Nanobody design against a DNA methylase

The target was a DNA methylase from Pseudomonadota. Its binding site consisted mostly of strands and loops, with hydrophobic patches among charged side chains.

Target sequence: MLNEIVAHNDLKIRVHEGFFTAFEGNELLSKFIEALPWESMKIKMFGREVVIPRLQCWVGDDGCDYSYSGNKLNRQPWTSELLMIKEKIRCQANLEFNSVLVNYYRDGQDSMGWHADDEQELGKNPTIAALSFGGERDLVFKNILSKETLAIPQLHGALIIIDGQTQKYWQHSIKKTKKFISPRINLTFRNIMFLN

Starting nanobody (VHH): EVQLVESGGGVVQPGGSLRLSCAASGFEGRTYRFYWYRQAAGIERELIASISRTGARPYVDSVKGRFTISRDNSENTMYLQMNSLRAEDTGLYYCASELPGFFGDDDDDFDYWGQGTLVTVSS

This is the structural model for those sequences.
Amino acid sequence: MLNEIVAHNDLKIRVHEGFFTAFEGNELLSKFIEALPWESMKIKMFGREVVIPRLQCWVGDDGCDYSYSGNKLNRQPWTSELLMIKEKIRCQANLEFNSVLVNYYRDGQDSMGWHADDEQELGKNPTIAALSFGGERDLVFKNILSKETLAIPQLHGALIIIDGQTQKYWQHSIKKTKKFISPRINLTFRNIMFLN
Amino acid sequence: EVQLVESGGGVVQPGGSLRLSCAASGFEGRTYRFYWYRQAAGIERELIASISRTGARPYVDSVKGRFTISRDNSENTMYLQMNSLRAEDTGLYYCASELPGFFGDDDDDFDYWGQGTLVTVSS
């Protein structure tokens, strides 16, 4: 299952191509697009509200609260498909997660700006699993100090595990593009630490 | 809005120490990543250290072991402890913070910047 390890200047990424077959991925993509309760998040920036360029669905165990730059997402219960995927990750990668943020990129204009997964509720040096379906997009990493960039393609049905001290030294993004890109769904699994 | 105000600059001899402070205000319930930059006369600003929300502290090689970045979240203040100062450390020191990444535009470099505090290491 593991196809590649990328280890470079505290970047540590494991790539599992074909974690789902193309057929399985197409089935899941269609089901998620139709069934998940997508939210269009707005954020306040310089006194204005702006729309984040993607749709999102936050799923997690009871008590898993998550905010993004001071904005909370409505927590949804696990679906049977998301539970199956979580269990497959546990069995094949030996990783357990209590939440998943599902991002829906409708076309090349949907994007994600530079950030690290360094929210307080994730703890230090979190391990993150990202599973992609649909149109290929690069996950571009930028070193916080050197500004070096490195692109990891997120292929249909591929699982990427972001590990080690990656979130300490690197930010990541998905760039806008004018190329024709089919719809893409990315599942980002995280372990939320309860601060109750 | 976020405002950043540096202090603590001054004149020191080689081998000396200084502690810079950066007071931050205007957070809207968010914790930002903070940076120290420096700029010698006639040279572009260089990033020298950063501190994340969770306390990760990457440094460039030229200051590793001599400089320590820290933050006090209760006072919204960031610090740069500079030890074993050298003539080449002379320059204007800025603190900066970056906007959370929401858009995938190239060169979206909206950072908040302080006005800078001057450090002079006399030989």

Every structure and binding effect described here was predicted by computation, not measured. Numbering runs sequentially along each chain rather than by an antibody scheme. Each trial mutated the best binder so far, called the reference.

Trial 1. Ser52→Tyr enlarged a CDR2 residue that only grazed target Asp118. The variant was expected to be a weaker binder and was dropped. It could not be placed reliably on the target, so a lack of room for the ring was only a guess.

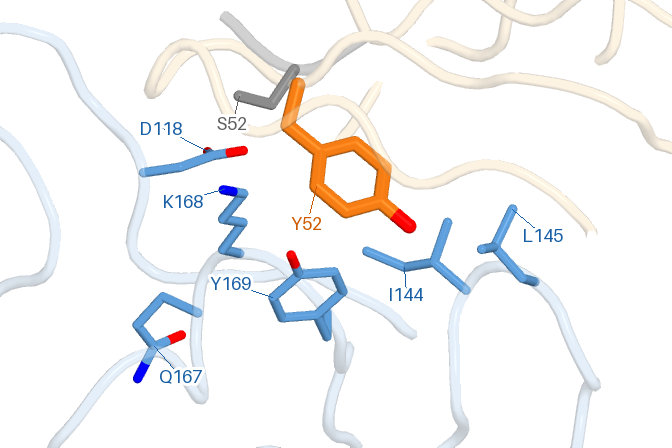
Ser52→Tyr laid onto the earlier design's pose, with the old side chain gray, the new one orange and target residues, including Asp118, Ile144 and Tyr169, blue. Each close-up shows one of several predicted models, with close polar atoms joined by dashes; the text counts only contacts that most of the models share.

Trial 2. Pro58→Ile replaced a CDR2 proline resting on target Leu145 and Tyr169. Expected to be a much stronger binder, this design became the reference. Isoleucine kept those partners and added target Ile144 and Lys168, probably covering the largely hydrophobic patch more fully, although contacts elsewhere also shifted.

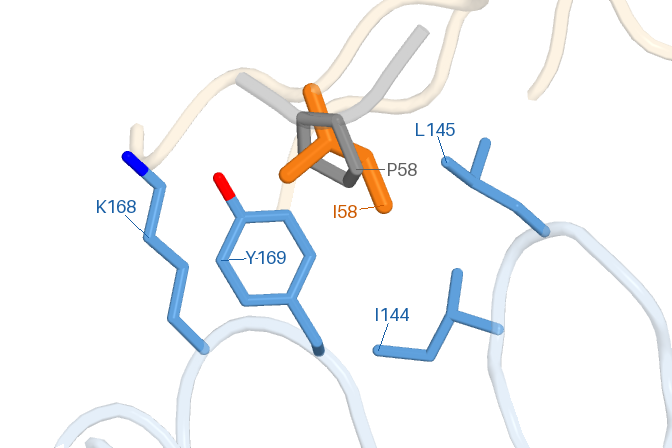
Pro58→Ile with target Ile144, Leu145, Lys168 and Tyr169.

Trial 3. Ile58→Leu came with Phe102→Leu and Gly104→Tyr in CDR3. Ile58 had covered the patch just described, Phe102 had touched target Ile43, Met45, Tyr68 and Ser69, and Gly104 had paired with the backbone of target Lys176. The result was expected to be a stronger binder, and all three mutations were carried forward. Leu58 kept the same partners. Leu102 lay against target Tyr68, Met112 and His115, its backbone hydrogen-bonding to target Arg54, while Tyr104 paired with the backbone of target Gly113. CDR3 seemed to have settled differently, but no single mutation could be credited.

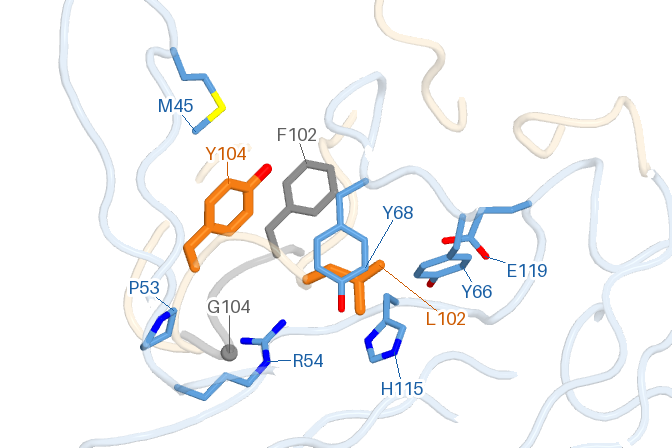
Phe102→Leu and Gly104→Tyr, with the old binder laid onto the new pose, near target Met45, Arg54, Tyr68 and His115.

Trial 4. Gly101→Pro, Phe103→Val and Asp106→Glu changed CDR3. Gly101 had made backbone hydrogen bonds with target Gly113 and Trp114, Phe103 had contacted target Ile43, Ile52, Tyr68 and Ser69, and Asp106 had met target Lys175 and Lys176. A weaker binder was expected, so the reference stood. Pro101 lost the bond to target Trp114, Val103 reached only target Val50, and Glu106 found no lasting partner. Any of these losses could have contributed.

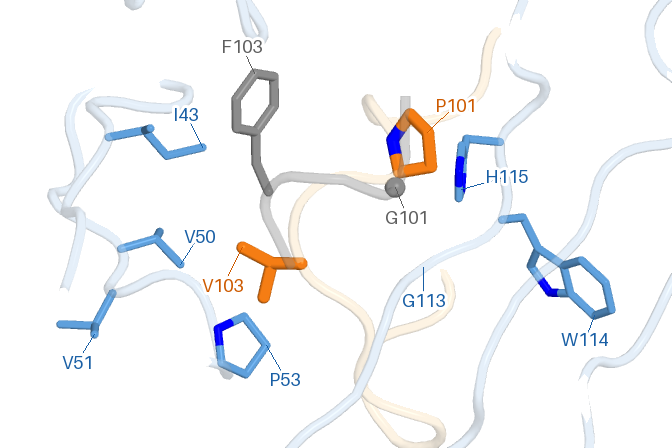
Gly101→Pro and Phe103→Val with target Ile43, Val50, Gly113 and Trp114.

Trial 5. Pro100→Asn altered a CDR3 residue in marginal contact with target Ser69, Trp114 and His115. This variant was expected to be a far stronger binder and became the reference. Asn100 hydrogen-bonded to target Ser69, and binder Tyr32 engaged target His115, Ala116 and Asp118, while binder Arg33 and Arg53 lost their salt bridges to the target's Asp118–Glu119 loop. Replacing the rigid ring with a polar side chain may have both supplied a bond and let neighboring loops settle.

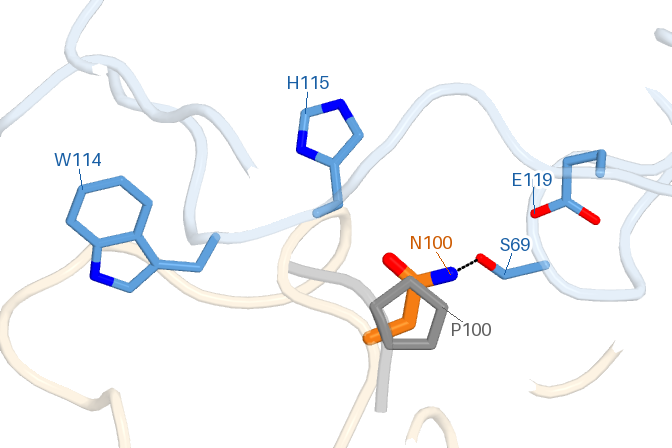
Pro100→Asn with target Ser69, Trp114, His115 and Glu119.

Trial 6. Arg30→Leu replaced a CDR1 arginine that lay against target Met45 and hydrogen-bonded to the backbone of target Lys44. The prediction was a weaker binder. Leucine still touched target Met45, but its side chain could not donate a hydrogen bond, which likely explained the cost.

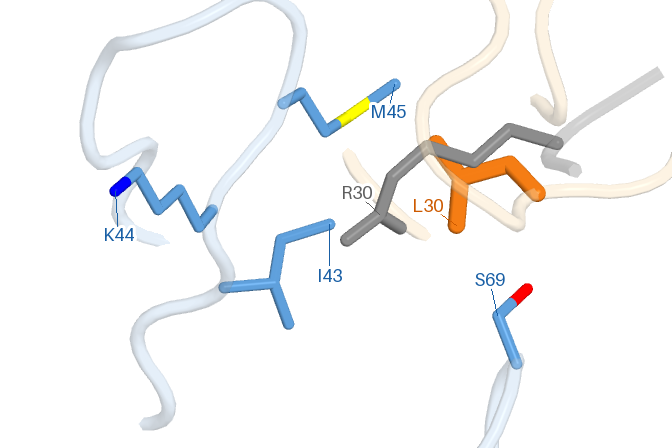
Arg30→Leu with target Lys44 and Met45.

Trial 7. Gly101→Gln added a side chain where the CDR3 backbone paired with target Gly113 and Trp114. This design was expected to be a much weaker binder. Glutamine touched both residues but lost the bond to Trp114, and binder Tyr32 lost contacts gained in trial 5. Such close backbone pairing probably depended on glycine's small size or flexibility.

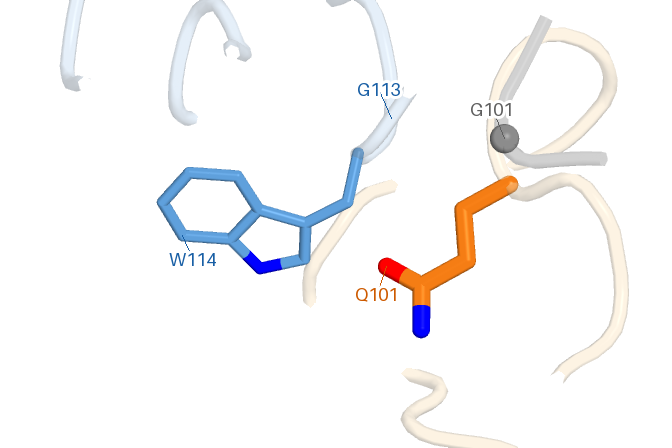
Gly101→Gln with target Gly113 and Trp114.

Trial 8. Asp106→Tyr exchanged a CDR3 residue that formed a salt bridge with target Lys175. A far weaker binder was predicted. The ring lay against target Trp114 and Lys175 without the charge pairing, and binder Tyr104 lost its backbone bond to target Gly113. The bulky ring may have fitted too poorly to repay those losses.

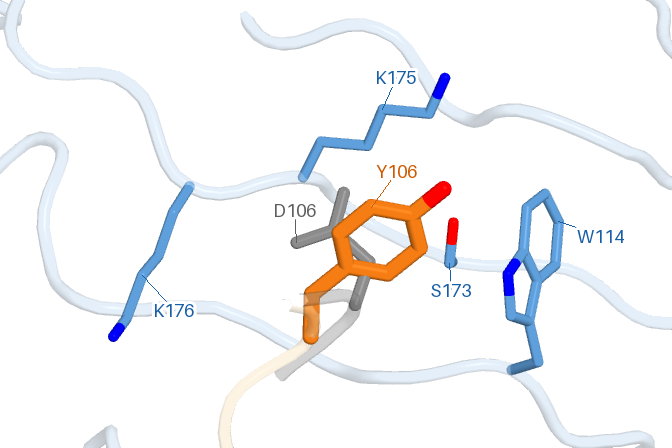
Asp106→Tyr with target Trp114, Ser173, Lys175 and Lys176.

Trial 9. Arg30→Ser was combined with Tyr104→Phe and Asp111→Tyr in CDR3. Arg30 had contacted target Lys44 and Met45, Tyr104 had met target Met45 and Gly113, and Asp111 had no stable partner. Together they were expected to give a weaker binder. Phe104 kept its contacts and added target Val50, but neither Ser30 nor Tyr111 held the target. Losing the arginine was a plausible cause given trial 6, though it was not isolated here.

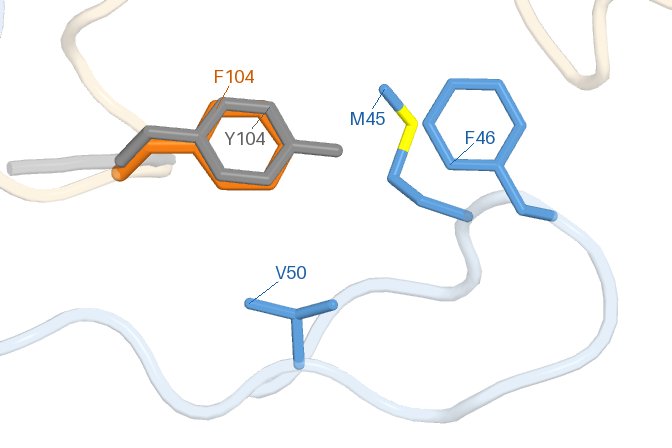
Tyr104→Phe with target Met45, Phe46 and Val50.

Trial 10. Tyr35→Phe removed the hydroxyl from a CDR1 residue that lightly brushed target Ile144, Lys147 and Gln171. The variant was expected to be a much weaker binder. Phenylalanine no longer reached target Gln171, and binder Tyr32 stopped packing against target Asp118. These small changes did not explain so large an effect.

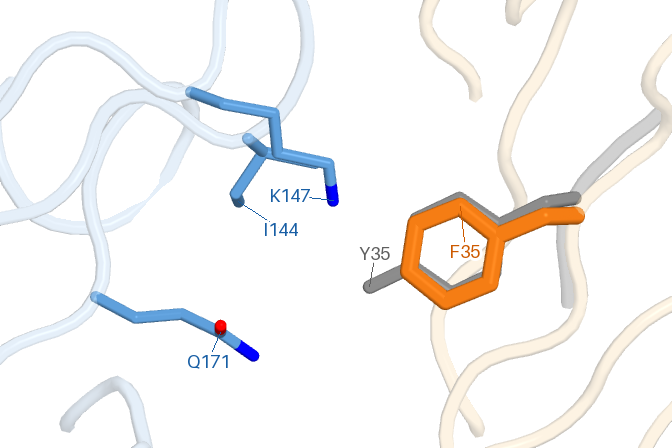
Tyr35→Phe with target Ile144, Lys147 and Gln171.

Trial 11. Asp106→Met again replaced the salt-bridge partner of target Lys175. Predicted binding was about unchanged, and the reference was kept. Methionine spread across target Met112, Gly113, Trp114, Ser173 and Lys175. As in trial 8, the salt bridge and binder Tyr104's backbone bond disappeared, so the flexible chain's broader packing may have compensated where the ring's did not.

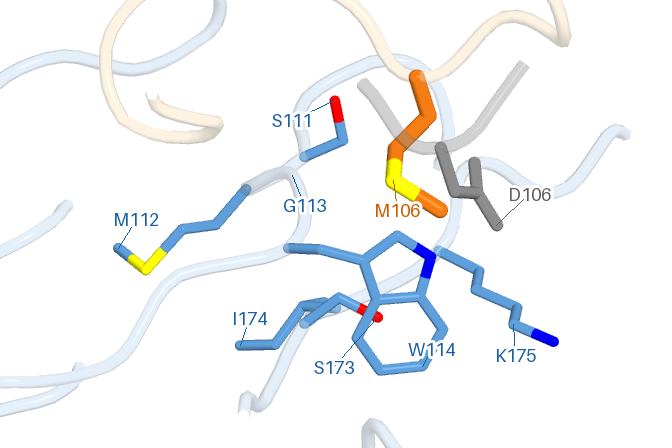
Asp106→Met with target Met112, Gly113, Trp114, Ser173 and Lys175.

Trial 12. Glu98→Asp shortened a CDR3 side chain hydrogen-bonded to target Gln171. The expectation was a much weaker binder. Aspartate scarcely reached that residue, and binder Tyr32 lost its bonds to target Ala116 and Asp118. Since the charge was the same, length appeared to be what mattered.

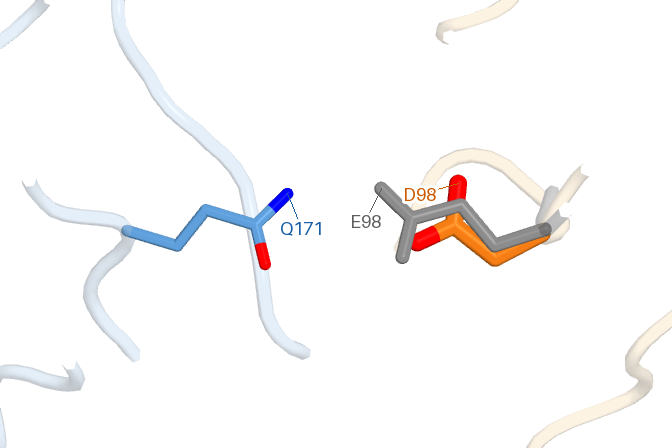
Glu98→Asp with target Gln171.

Trial 13. Gly26→Trp placed a large ring at a CDR1 position on the fringe of target Phe46. It was expected to make a weaker binder. Tryptophan packed against target Phe46 while binder Glu28 ceased to, suggesting that one contact had merely displaced another, perhaps at some cost to loop shape.

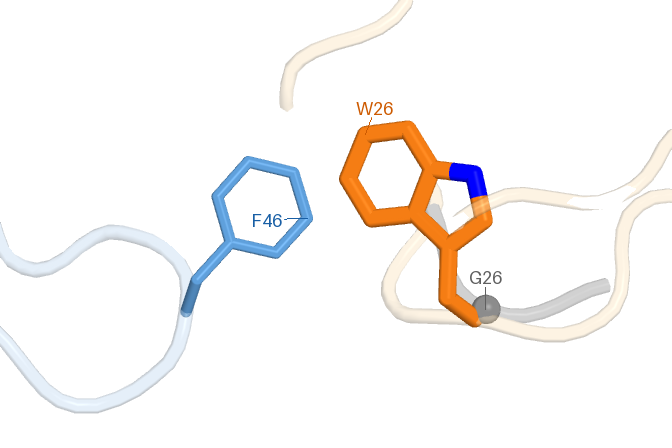
Gly26→Trp with target Phe46.

Trial 14. Gly101→Glu, Asp105→Glu and Tyr112→Ile were made in CDR3. Gly101 had paired with target Gly113 and Trp114, Asp105 had formed a salt bridge with target Lys176, and Tyr112 had skimmed target Phe46. The combination was expected to be a far weaker binder. Glu105 kept the salt bridge, Ile112 had no persistent contact, and Glu101 lost the bond to target Trp114. By analogy with trial 7, replacing the glycine may have been enough, although the other mutations could have contributed.

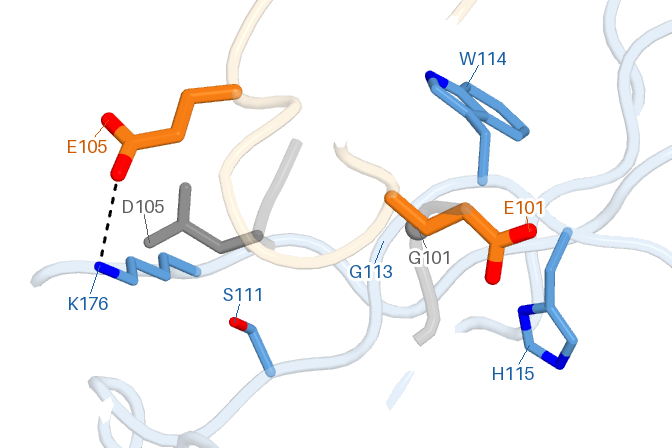
Gly101→Glu and Asp105→Glu with target Gly113, Trp114, His115 and Lys176.

Trial 15. Phe103→Val, this time alone, replaced the CDR3 ring seated against target Ile43, Ile52 and Ser69. A much weaker binder was expected. Valine kept the other partners but fell short of target Ile52, and binder Tyr104 lost its backbone bond. The ring probably both filled this hydrophobic surface and steadied its neighbor.

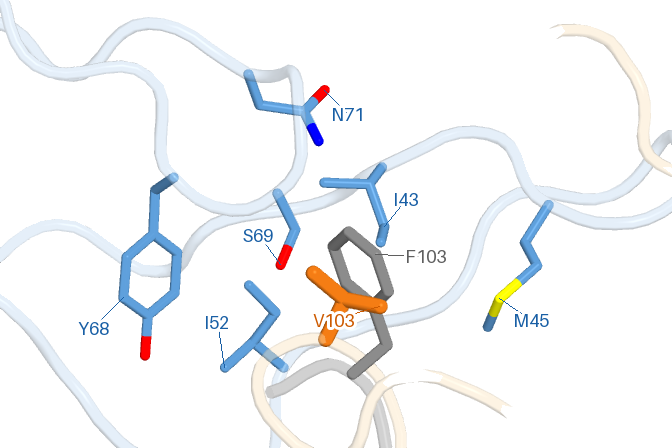
Phe103→Val with target Ile43, Ile52, Tyr68 and Ser69.

Trial 16. Leu99→Trp enlarged a CDR3 residue lying against target Phe46. The design was predicted to be a far weaker binder. Tryptophan touched target Met45 as well, but binder Arg30 lost its packing there, and binder Tyr32 left target His115 and Ala116. The extra bulk likely crowded CDR1.

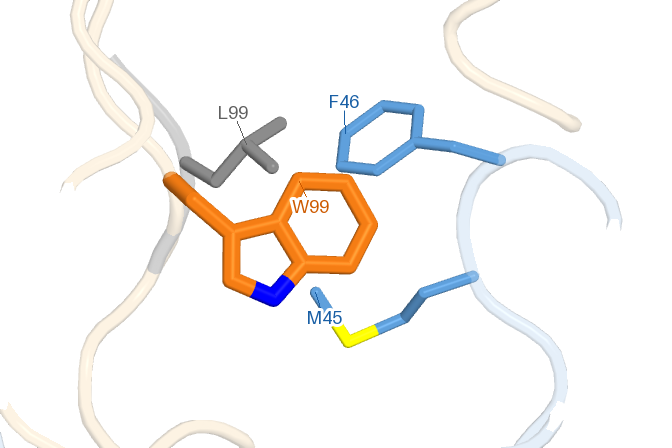
Leu99→Trp with target Met45 and Phe46.

Trial 17. Leu99→Ala, Phe103→Ala and Tyr104→Phe were combined in CDR3. Leu99 had touched target Phe46, Phe103 target Ile43, Ile52 and Ser69, and Tyr104 target Met45 and Gly113. This variant was expected to be a much weaker binder. Ala99 and Phe104 kept their partners, and the latter added target Phe46, but Ala103 retained only target Ile43 and binder Tyr32 lost its hydrogen bonds. Trial 15 pointed to position 103 as one likely cause.

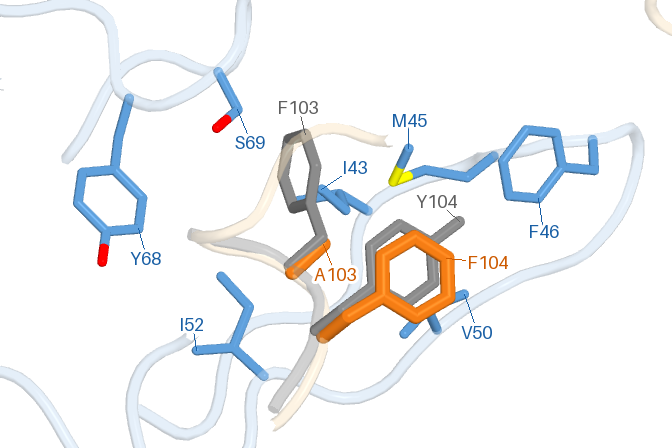
Phe103→Ala and Tyr104→Phe with target Ile43, Met45, Phe46, Ile52 and Ser69.

The best design overall came from trial 5 and was expected to be a much stronger binder than the start. It carried Pro58→Leu, Pro100→Asn, Phe102→Leu and Gly104→Tyr, and its interface was modelled with confidence.

Final sequence: EVQLVESGGGVVQPGGSLRLSCAASGFEGRTYRFYWYRQAAGIERELIASISRTGARLYVDSVKGRFTISRDNSENTMYLQMNSLRAEDTGLYYCASELNGLFYDDDDDFDYWGQGTLVTVSS

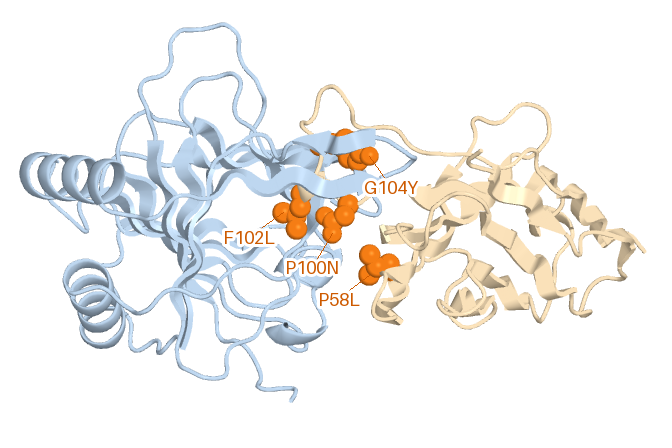
The whole final complex, with the target pale blue, the binder pale orange and side chains that differ from the start as orange spheres.

Against this target, the predictions favored an interface carried mainly by CDR3. At its center were binder Gly101, pairing with the backbone of target Gly113 and Trp114, and a large hydrophobic ring at binder position 103 against target Ile43 and Ile52. They also favored polar side chains of the right reach: binder Asn100 for target Ser69, binder Glu98 for target Gln171, and binder Arg30 for the backbone of target Lys44. In CDR2, a branched aliphatic residue at position 58 suited the target patch around Leu145 and Tyr169.

Binder Leu102 and Tyr104 were supported only as part of a combination, and position 106 accepted aspartate or methionine. Binder Tyr35 was best retained, and the contacts of binder Tyr32 often vanished in designs predicted to be weaker, though that residue was never mutated. The predictions argued against adding a side chain at binder position 101, shortening 98 or 103, or placing bulky aromatics at 26, 52, 99 or 106.